# Tuning a nanobody against Amet_2739

The target is the UPF0102 protein Amet_2739 from Eubacteriales.

Target sequence: MSKSLGELGERIIGQYLEKKGYRLIETNYRTKLGEIDIIAYKGTIIAFVEVKTRRSQSYGMPCEAVNWQKQQRLHRVASHYIARKGLINYDFRFDVAEVIIGKEKKIHYINNAF

Starting nanobody, numbered sequentially along the chain: EVQLVESGGGLVEAGGSLRLSCVASGLVGDLVVMAWFRQVPGQEREFVSHIAILLGTTYYADSVKGRFTISRDNAKNAMYLQMNELKPDDTAVYYCAAEKYSDDPDPDFFPLQFWGQGTQVTVSS

Predicted complex (target, then binder):
């Protein structure tokens, strides 16, 4: 199996979003400036999603926040994406999804996280 | 090909306010981000704030959050920085900067591709 923990978490969040009625536009959208893990849309909403994945063996440890330099970079990457695709008349949102993988999968999804 | 001109700097007492302007001209149709940076002589340029033109979102350095507000007038290709509750530590040359669309944006262009000449802000105690 060539998948990493992060790759598994992204797949889990992709399925979660689809179940919520989103369509996935991109996964692992990469530029030299940075990467957006998931880009999804529903109606007029386009969500740029950062996925954080961890194992439950670190029970009680908080999910790390997206630091300000990474937030700045992700805003820039999304801006180039929006211009590239000519996206107009959409509501753009930056979300964080945490996946905790253990006996059960737990998802914490935060709209407008940054 | 893009020219940025800052204005609005000056001398102000601590606790006062200033509003900086940056007007973009030339081939401005592909701009995706505009930003303010500042520099104290002998130090590297410090990020202050940016606005993502298409997103409309803004971001601020912690040192200015709650005191400074960035905004943009799309019709005039102008960006503004409203600076309130100014402190002596805000004394610096303030630079407008901008980034054009790229199919594969490169971090080696950090902070950004285009820069103005700067405007001096001096905050006296």
């Amino acid at each position: 199996m060539s998948k990493s923990l992060g790759e598994l978490g992204e797949r889990i969040i992709g399925q979660y979003l689809e179940k919520k009625g989103y369509r996935l536009i991109e996964t692992n959208y990469r530029t030299k400036l940075g990467e957006i893990d998931i880009i999804a849309y529903k109606g007029t909403i386009i969500a740029f999603v950062e996925v954080k994945t961890r194992r439950s063996q670190s029970y009680g440890m908080p999910c790390e926040a997206v630091n300000w330099q990474k937030q700045q970079r992700l805003h820039r990457v999304a801006s180039h994406y929006i211009a590239r695709k000519g996206l107009i008349n959409y509501d753009f949102r930056f979300d964080v999804a945490e996946v905790i993988i253990g006996k059960e999968k737990k998802i914490h999804y935060i709209n407008n996280a940054f | 090909e893009v020219q940025l001109v800052e204005s609005g700097g000056g001398l102000v007492e601590a606790g006062g306010s200033l509003r900086l302007s940056c007007v973009a001209s030339g081939l401005v149709g592909d701009l995706v981000v505009m930003a303010w940076f500042r520099q104290v002589p002998g130090q590297e340029r410090e990020f202050v704030s940016h606005i993502a033109i298409l997103l409309g979102t803004t971001y601020y350095a912690d040192s200015v959050k709650g005191r400074f507000t960035i905004s943009r007038d799309n019709a005039k290709n102008a960006m503004y920085l409203q600076m309130n509750e100014l402190k002596p530590d805000d004394t610096a040359v303030y630079y407008c900067a901008a980034e054009k669309y790229s199919d594969d944006p490169d971090p080696d262009f950090f902070p950004l591709q285009f820069w103005g000449q700067g405007t001096q802000v001096t905050v006296s105690s």

Every structure and binding outcome here is predicted by computation, and none has been measured.

## L54I

The binder's L54 lies in CDR2, and its contacts are unknown because the starting design, our reference, cannot be placed reliably on the target. Is L54I expected to increase affinity?

No, little change is expected. Isoleucine rests against target I82, but this swap between similar hydrophobic residues is not kept.

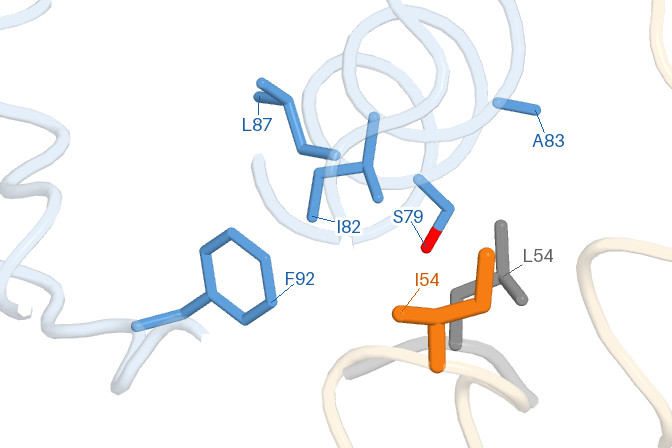
L54I near target S79, I82 and F92, with the old side chain gray, the new one orange and target residues blue. Only one of the repeated predictions is pictured each time, with dashes for its possible hydrogen bonds; the description keeps to bonds found in a majority of the models.

## A52G and D106I

These mutations remove a methyl group in CDR2 and a charge in CDR3, at positions with no known partners. Is the mutant predicted to be a better binder than the reference?

No, it is predicted to be poorer. Its placement is also uncertain, so contacts cannot explain why.

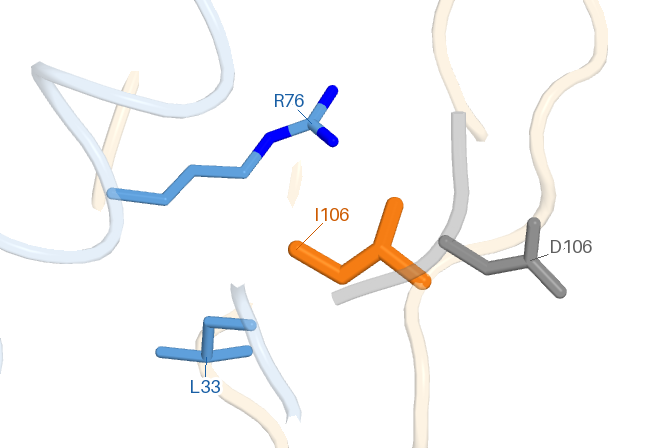
D106I near target L33 and R76, with the old binder laid onto the new pose.

## V32F and Y59E

V32F enlarges a CDR1 side chain, and Y59E trades a CDR2 ring for an acid. Neither original residue has known contacts. Would you call the pair a help, a hindrance or neither?

A predicted hindrance. With no trustworthy pose, neither mutation can be singled out.

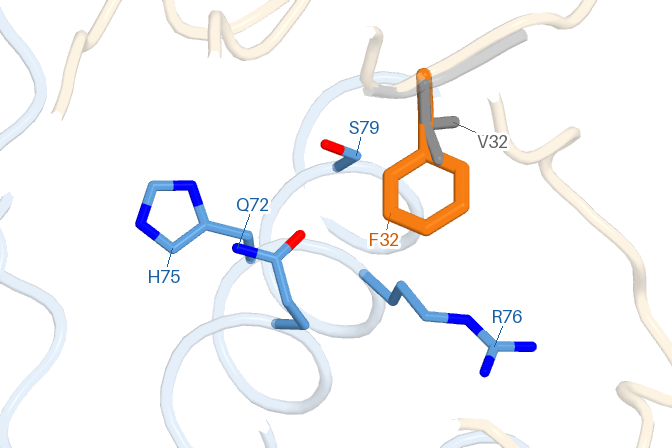
V32F near target H75, R76 and S79, with the old binder laid onto the new pose.

## T57I

This CDR2 mutation replaces a threonine, whose contacts are unknown, with a larger nonpolar residue. Does the binder attach better afterward?

Yes, it is predicted to attach better, and the mutant becomes the reference. I57 lies against target F94, suggesting that hydrophobic contact helps settle the binder in place.

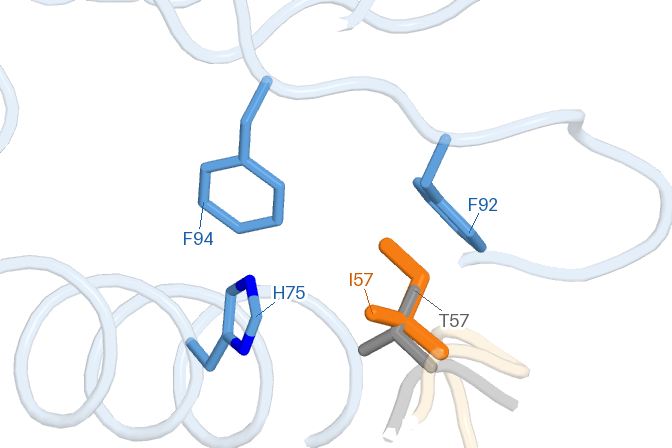
T57I beside target H75, F92 and F94.

## Y101K and L112E

In CDR3, Y101 meets target H80, A83 and R84, while L112 leans on target R76. Does giving both positions a charge strengthen the binder's hold?

No, predicted binding gets far weaker, and the pose becomes unreliable. Lysine may be repelled by R84, and glutamate may sacrifice leucine's packing, but the effects cannot be separated.

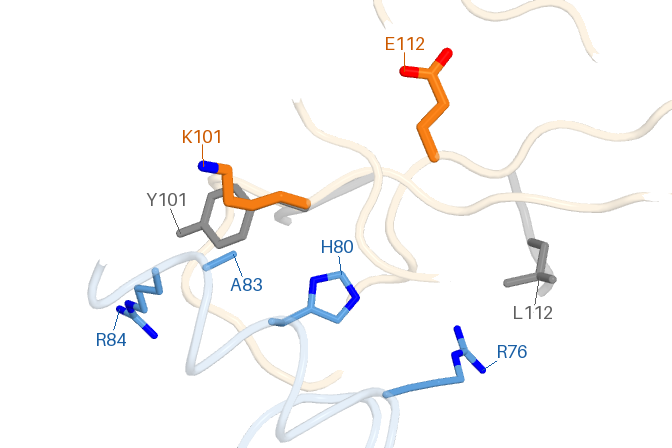
Y101K and L112E laid onto the earlier design's pose, near target R76, H80, A83 and R84.

## P105I

P105 in CDR3 nestles against target T31, L33 and H80, and shares a backbone hydrogen bond with L33. Is P105I expected to raise affinity?

No real change is expected, so proline stays. Isoleucine contacts target L33, V77 and H80. The binder's F109 backbone gains a hydrogen bond to target R76, while its D104 loses one to target K32, so the changes may cancel.

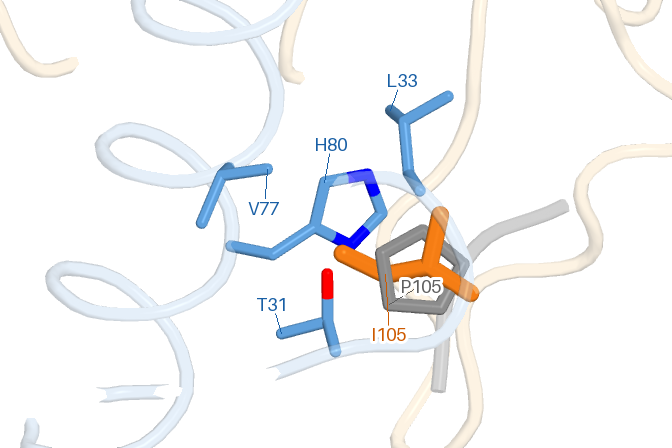
P105I among target T31, L33, V77 and H80.

## Y101W and D106W

Y101 sits against target H80, A83 and R84, whereas D106 only grazes target R76. Do tryptophans at both CDR3 positions make a better binder?

No, the prediction is a poorer one. W101 keeps A83 and R84 but loses H80, and W106 reaches target T31 and K32. Although the binder's F109 gains a backbone hydrogen bond to R76, its S102 and D104 lose their hydrogen bonds to H80 and K32. The bulky rings may displace the loop.

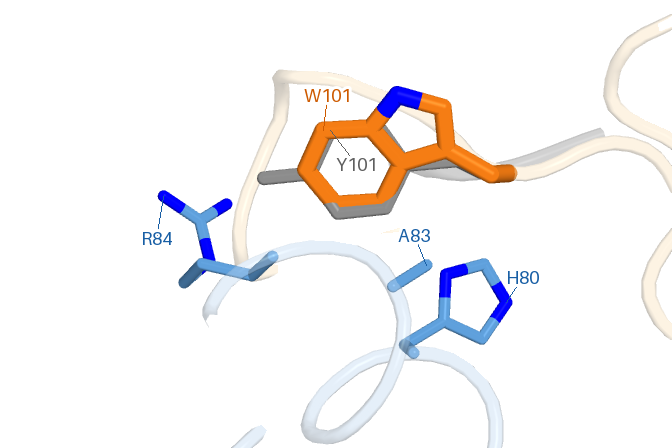
Y101W beside target H80, A83 and R84.

## I57E

I57 in CDR2 rests on target F94. What is your verdict on glutamate here: help, hindrance or neither?

A hindrance, by prediction. E57 only brushes target H75 and F92, and hydrogen bonds vanish from binder Y59 to target Q71 and from binder P111 to target R76. This aromatic patch apparently prefers isoleucine to either a polar or a charged side chain.

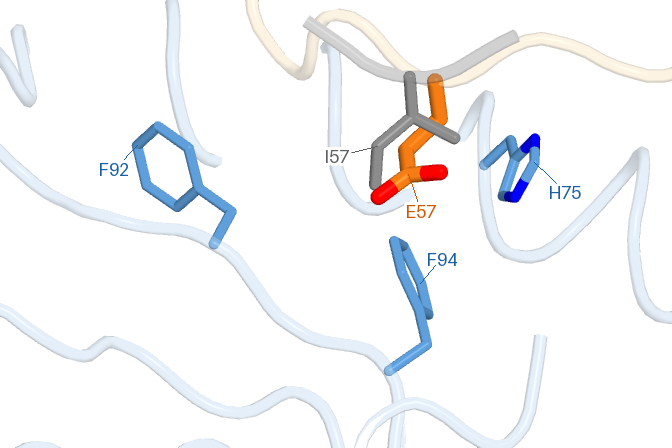
I57E near target H75, F92 and F94.

## D106L

D106 in CDR3 makes only glancing contact with target R76. Does the binder attach better with leucine there?

No, modelled attachment is about as before, and aspartate stays. Leucine merely skims target L33, probably burying too little surface to matter.

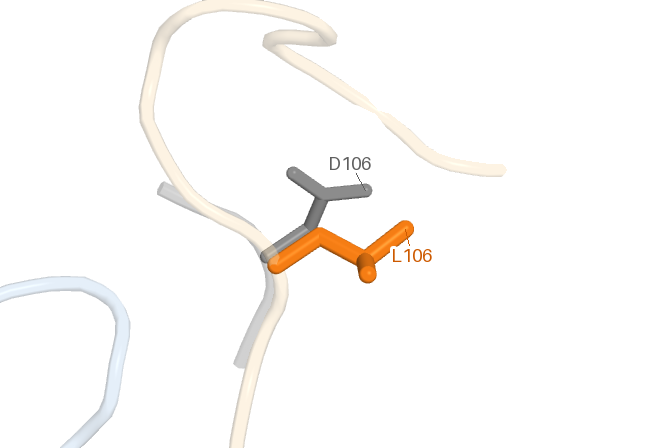
D106L, with no target residue close enough to draw.

## D103Q

D103 in CDR3 hardly reaches target R84. Does a longer, neutral glutamine strengthen the hold?

No, predicted binding stays roughly where it was, and the reference stands. Q103 is just as marginal against R84, suggesting that the charge contributes little in this pose.

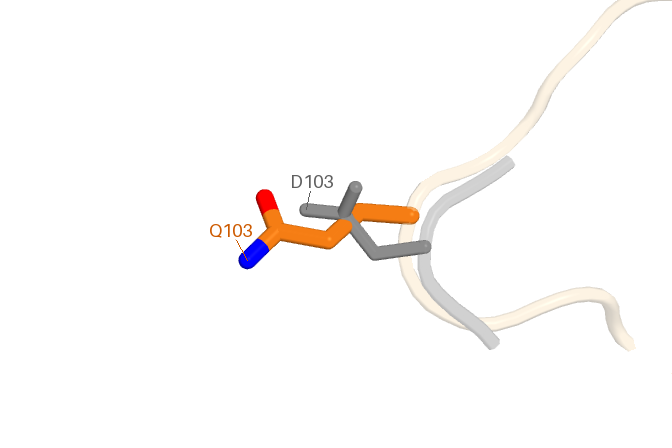
D103Q, with no target residue near enough to show.

## D103S

The same aspartate, at the fringe of target R84, now becomes a small serine. Is affinity expected to increase?

No change is expected, so D103 remains. Serine also just grazes R84, consistent with a tolerant position at the rim.

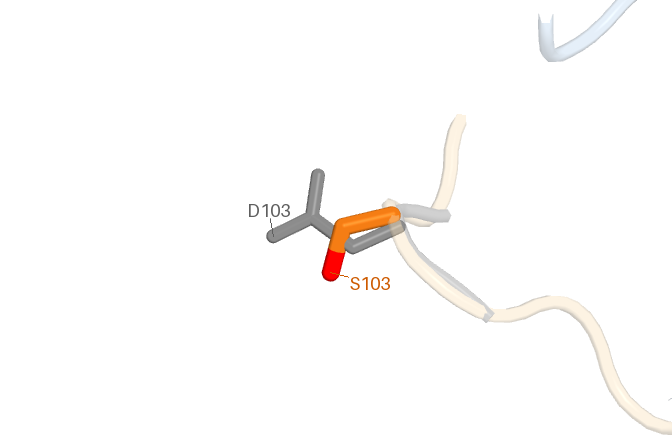
D103S, with no target residue within drawing range.

## A52L and F109D

A52 in CDR2 scarcely meets target S79, and F109 in CDR3 scarcely meets target R76. Is the mutant with leucine and aspartate at these positions a better binder?

Yes, it is predicted to be far better, and both mutations enter the reference. L52 presses against target H75, while D109 has no lasting target contact. Binder L55 gains packing with target S79, and H75 also receives packing from binder I57 and a hydrogen bond from binder Y59. Meanwhile, binder F47 leaves target W68 and Q72, and binder H50 leaves Q72.

CDR2 seems to reseat around H75, though the gain cannot be assigned to either mutation alone.

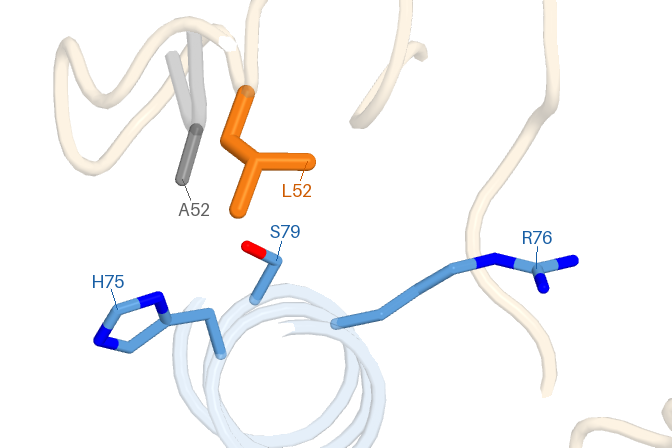
A52L beside target H75, R76 and S79.

## L52I

L52 lies against target H75, and isoleucine moves its branch closer to the backbone. Is that a help, a hindrance or neither?

A predicted hindrance. I52 still meets H75, but binder L55 loses target S79, and binder D106 loses a salt bridge with target K32. Since the two side chains are isomers, shape probably matters here as well as hydrophobicity.

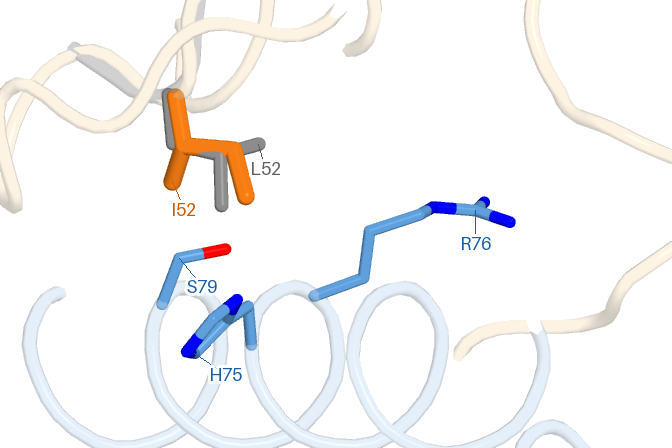
L52I beside target H75, R76 and S79.

## D103E

In the current reference, D103 of CDR3 rests against target R84. Does the binder attach better with a longer acid?

No, it is predicted to attach about as before, and the mutation is dropped. Glutamate preserves both the charge and the R84 contact, so its extra reach seems unnecessary.

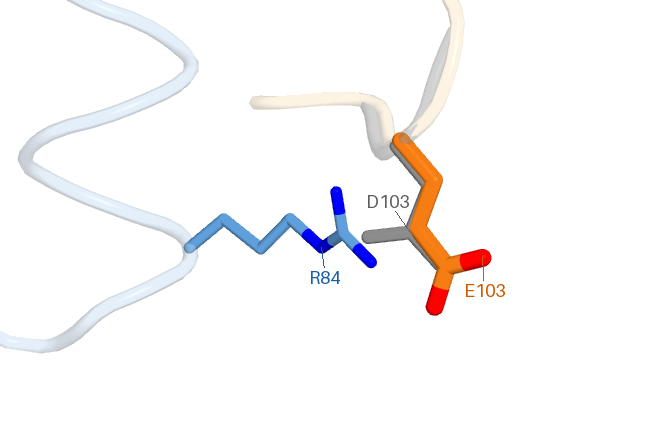
D103E next to target R84.

## D104M

D104 in CDR3 lies against target K32 and hydrogen-bonds to its backbone. Does methionine strengthen the hold?

No, computed binding gets weaker. M104 touches target T31 and K32 but lacks that hydrogen bond. P105I loses the same bond without a net penalty, so removing a negative charge beside lysine may also count.

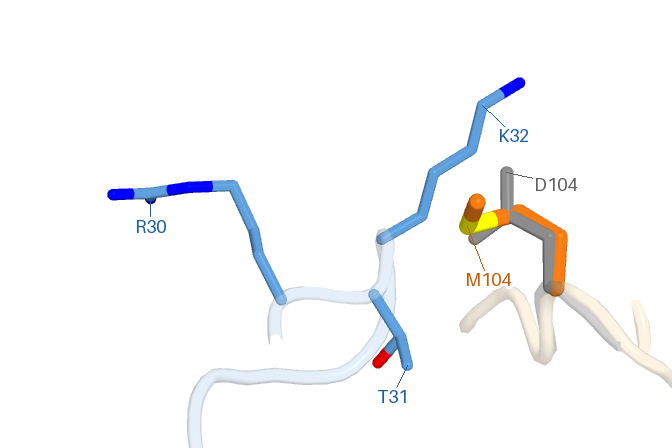
D104M near target R30, T31 and K32.

## Y101A

Y101 in CDR3 contacts target H80, A83 and R84. Is trimming it to alanine expected to increase affinity?

Yes, an increase is expected, and this mutant becomes the reference. A101 retains only R84. Binder P105 loses a backbone hydrogen bond with target K32, and binder D106 loses its packing and salt bridge there. These losses do not explain the gain, though a small side chain may let the loop sit more comfortably.

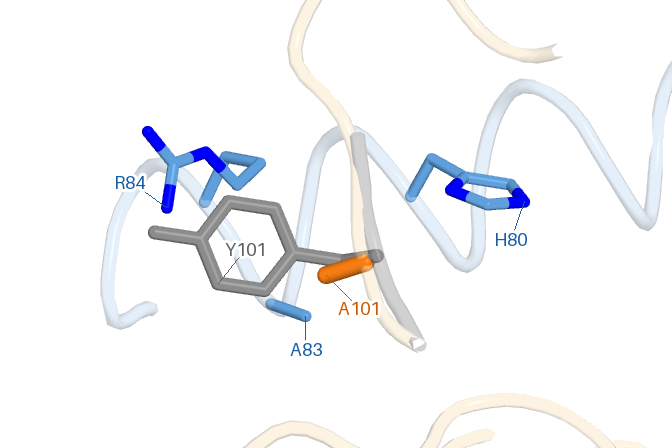
Y101A beside target H80, A83 and R84.

## L55H and Y59N

In CDR2, L55 sits among target H75, S79, I82, F92 and F94. Y59 meets target W68 and Q72 and hydrogen-bonds to H75. Do histidine and asparagine at these positions make a better binder?

No, the mutant is predicted to be far poorer. H55 keeps only I82 and F92, while N59 touches H75 and hydrogen-bonds to the W68 backbone. Binder F47 and H50 regain their earlier contacts, and binder A101 and D103 lose their packing against target R84. Poorer hydrophobic filling may shift the whole binder, with either mutation or both responsible.

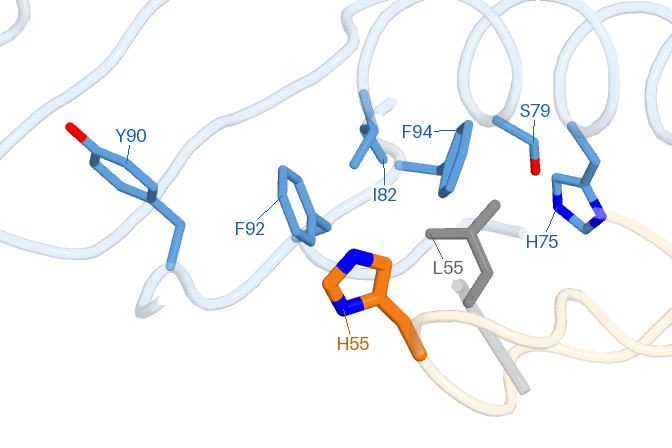
L55H among target H75, S79, I82, F92 and F94.

## What the target favors

The best design carries A52L, T57I, Y101A and F109D. It is predicted to bind far better than the start, with a confidently modelled interface.

Final sequence: EVQLVESGGGLVEAGGSLRLSCVASGLVGDLVVMAWFRQVPGQEREFVSHILILLGITYYADSVKGRFTISRDNAKNAMYLQMNELKPDDTAVYYCAAEKASDDPDPDDFPLQFWGQGTQVTVSS

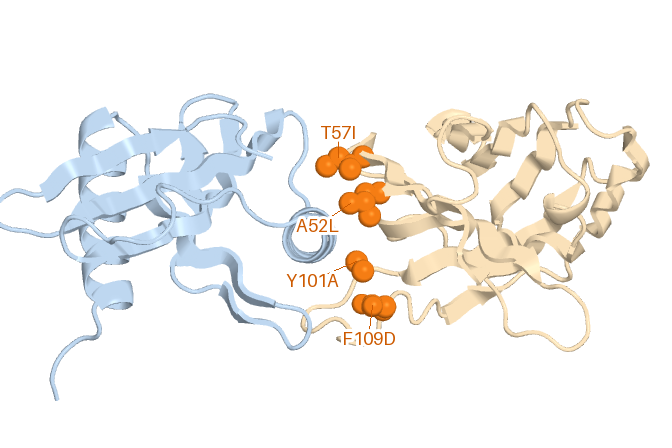
The final complex, with the target pale blue, the binder pale orange and the side chains that differ from the start as orange spheres.

The predictions favor a hydrophobic CDR2 around target H75. Binder L52 and I57 pack against that histidine, and binder Y59 hydrogen-bonds to it while resting on target W68 and Q72. Binder L54 covers target I82 and A83, and binder L55 reaches target F92 and F94. From CDR1, V32 adds contact with target S79 and H80.

In CDR3, the favored design offers acids to the target's basic residues: binder E99, D103 and D104 form salt bridges with target R76, R84 and K32, respectively. D104 appears worth preserving, position 103 tolerates the polar replacements tried, and E99 is untested. Alanine is preferred to tyrosine at binder position 101, while binder P105 and P107 supply nonpolar contact with target L33.

The predictions argue against glutamate at binder position 57, isoleucine at 52 and methionine at 104. On the evidence of paired mutations only, they also disfavor polar replacements at 55 and 59, charges at 101 and 112, and tryptophans at 101 and 106.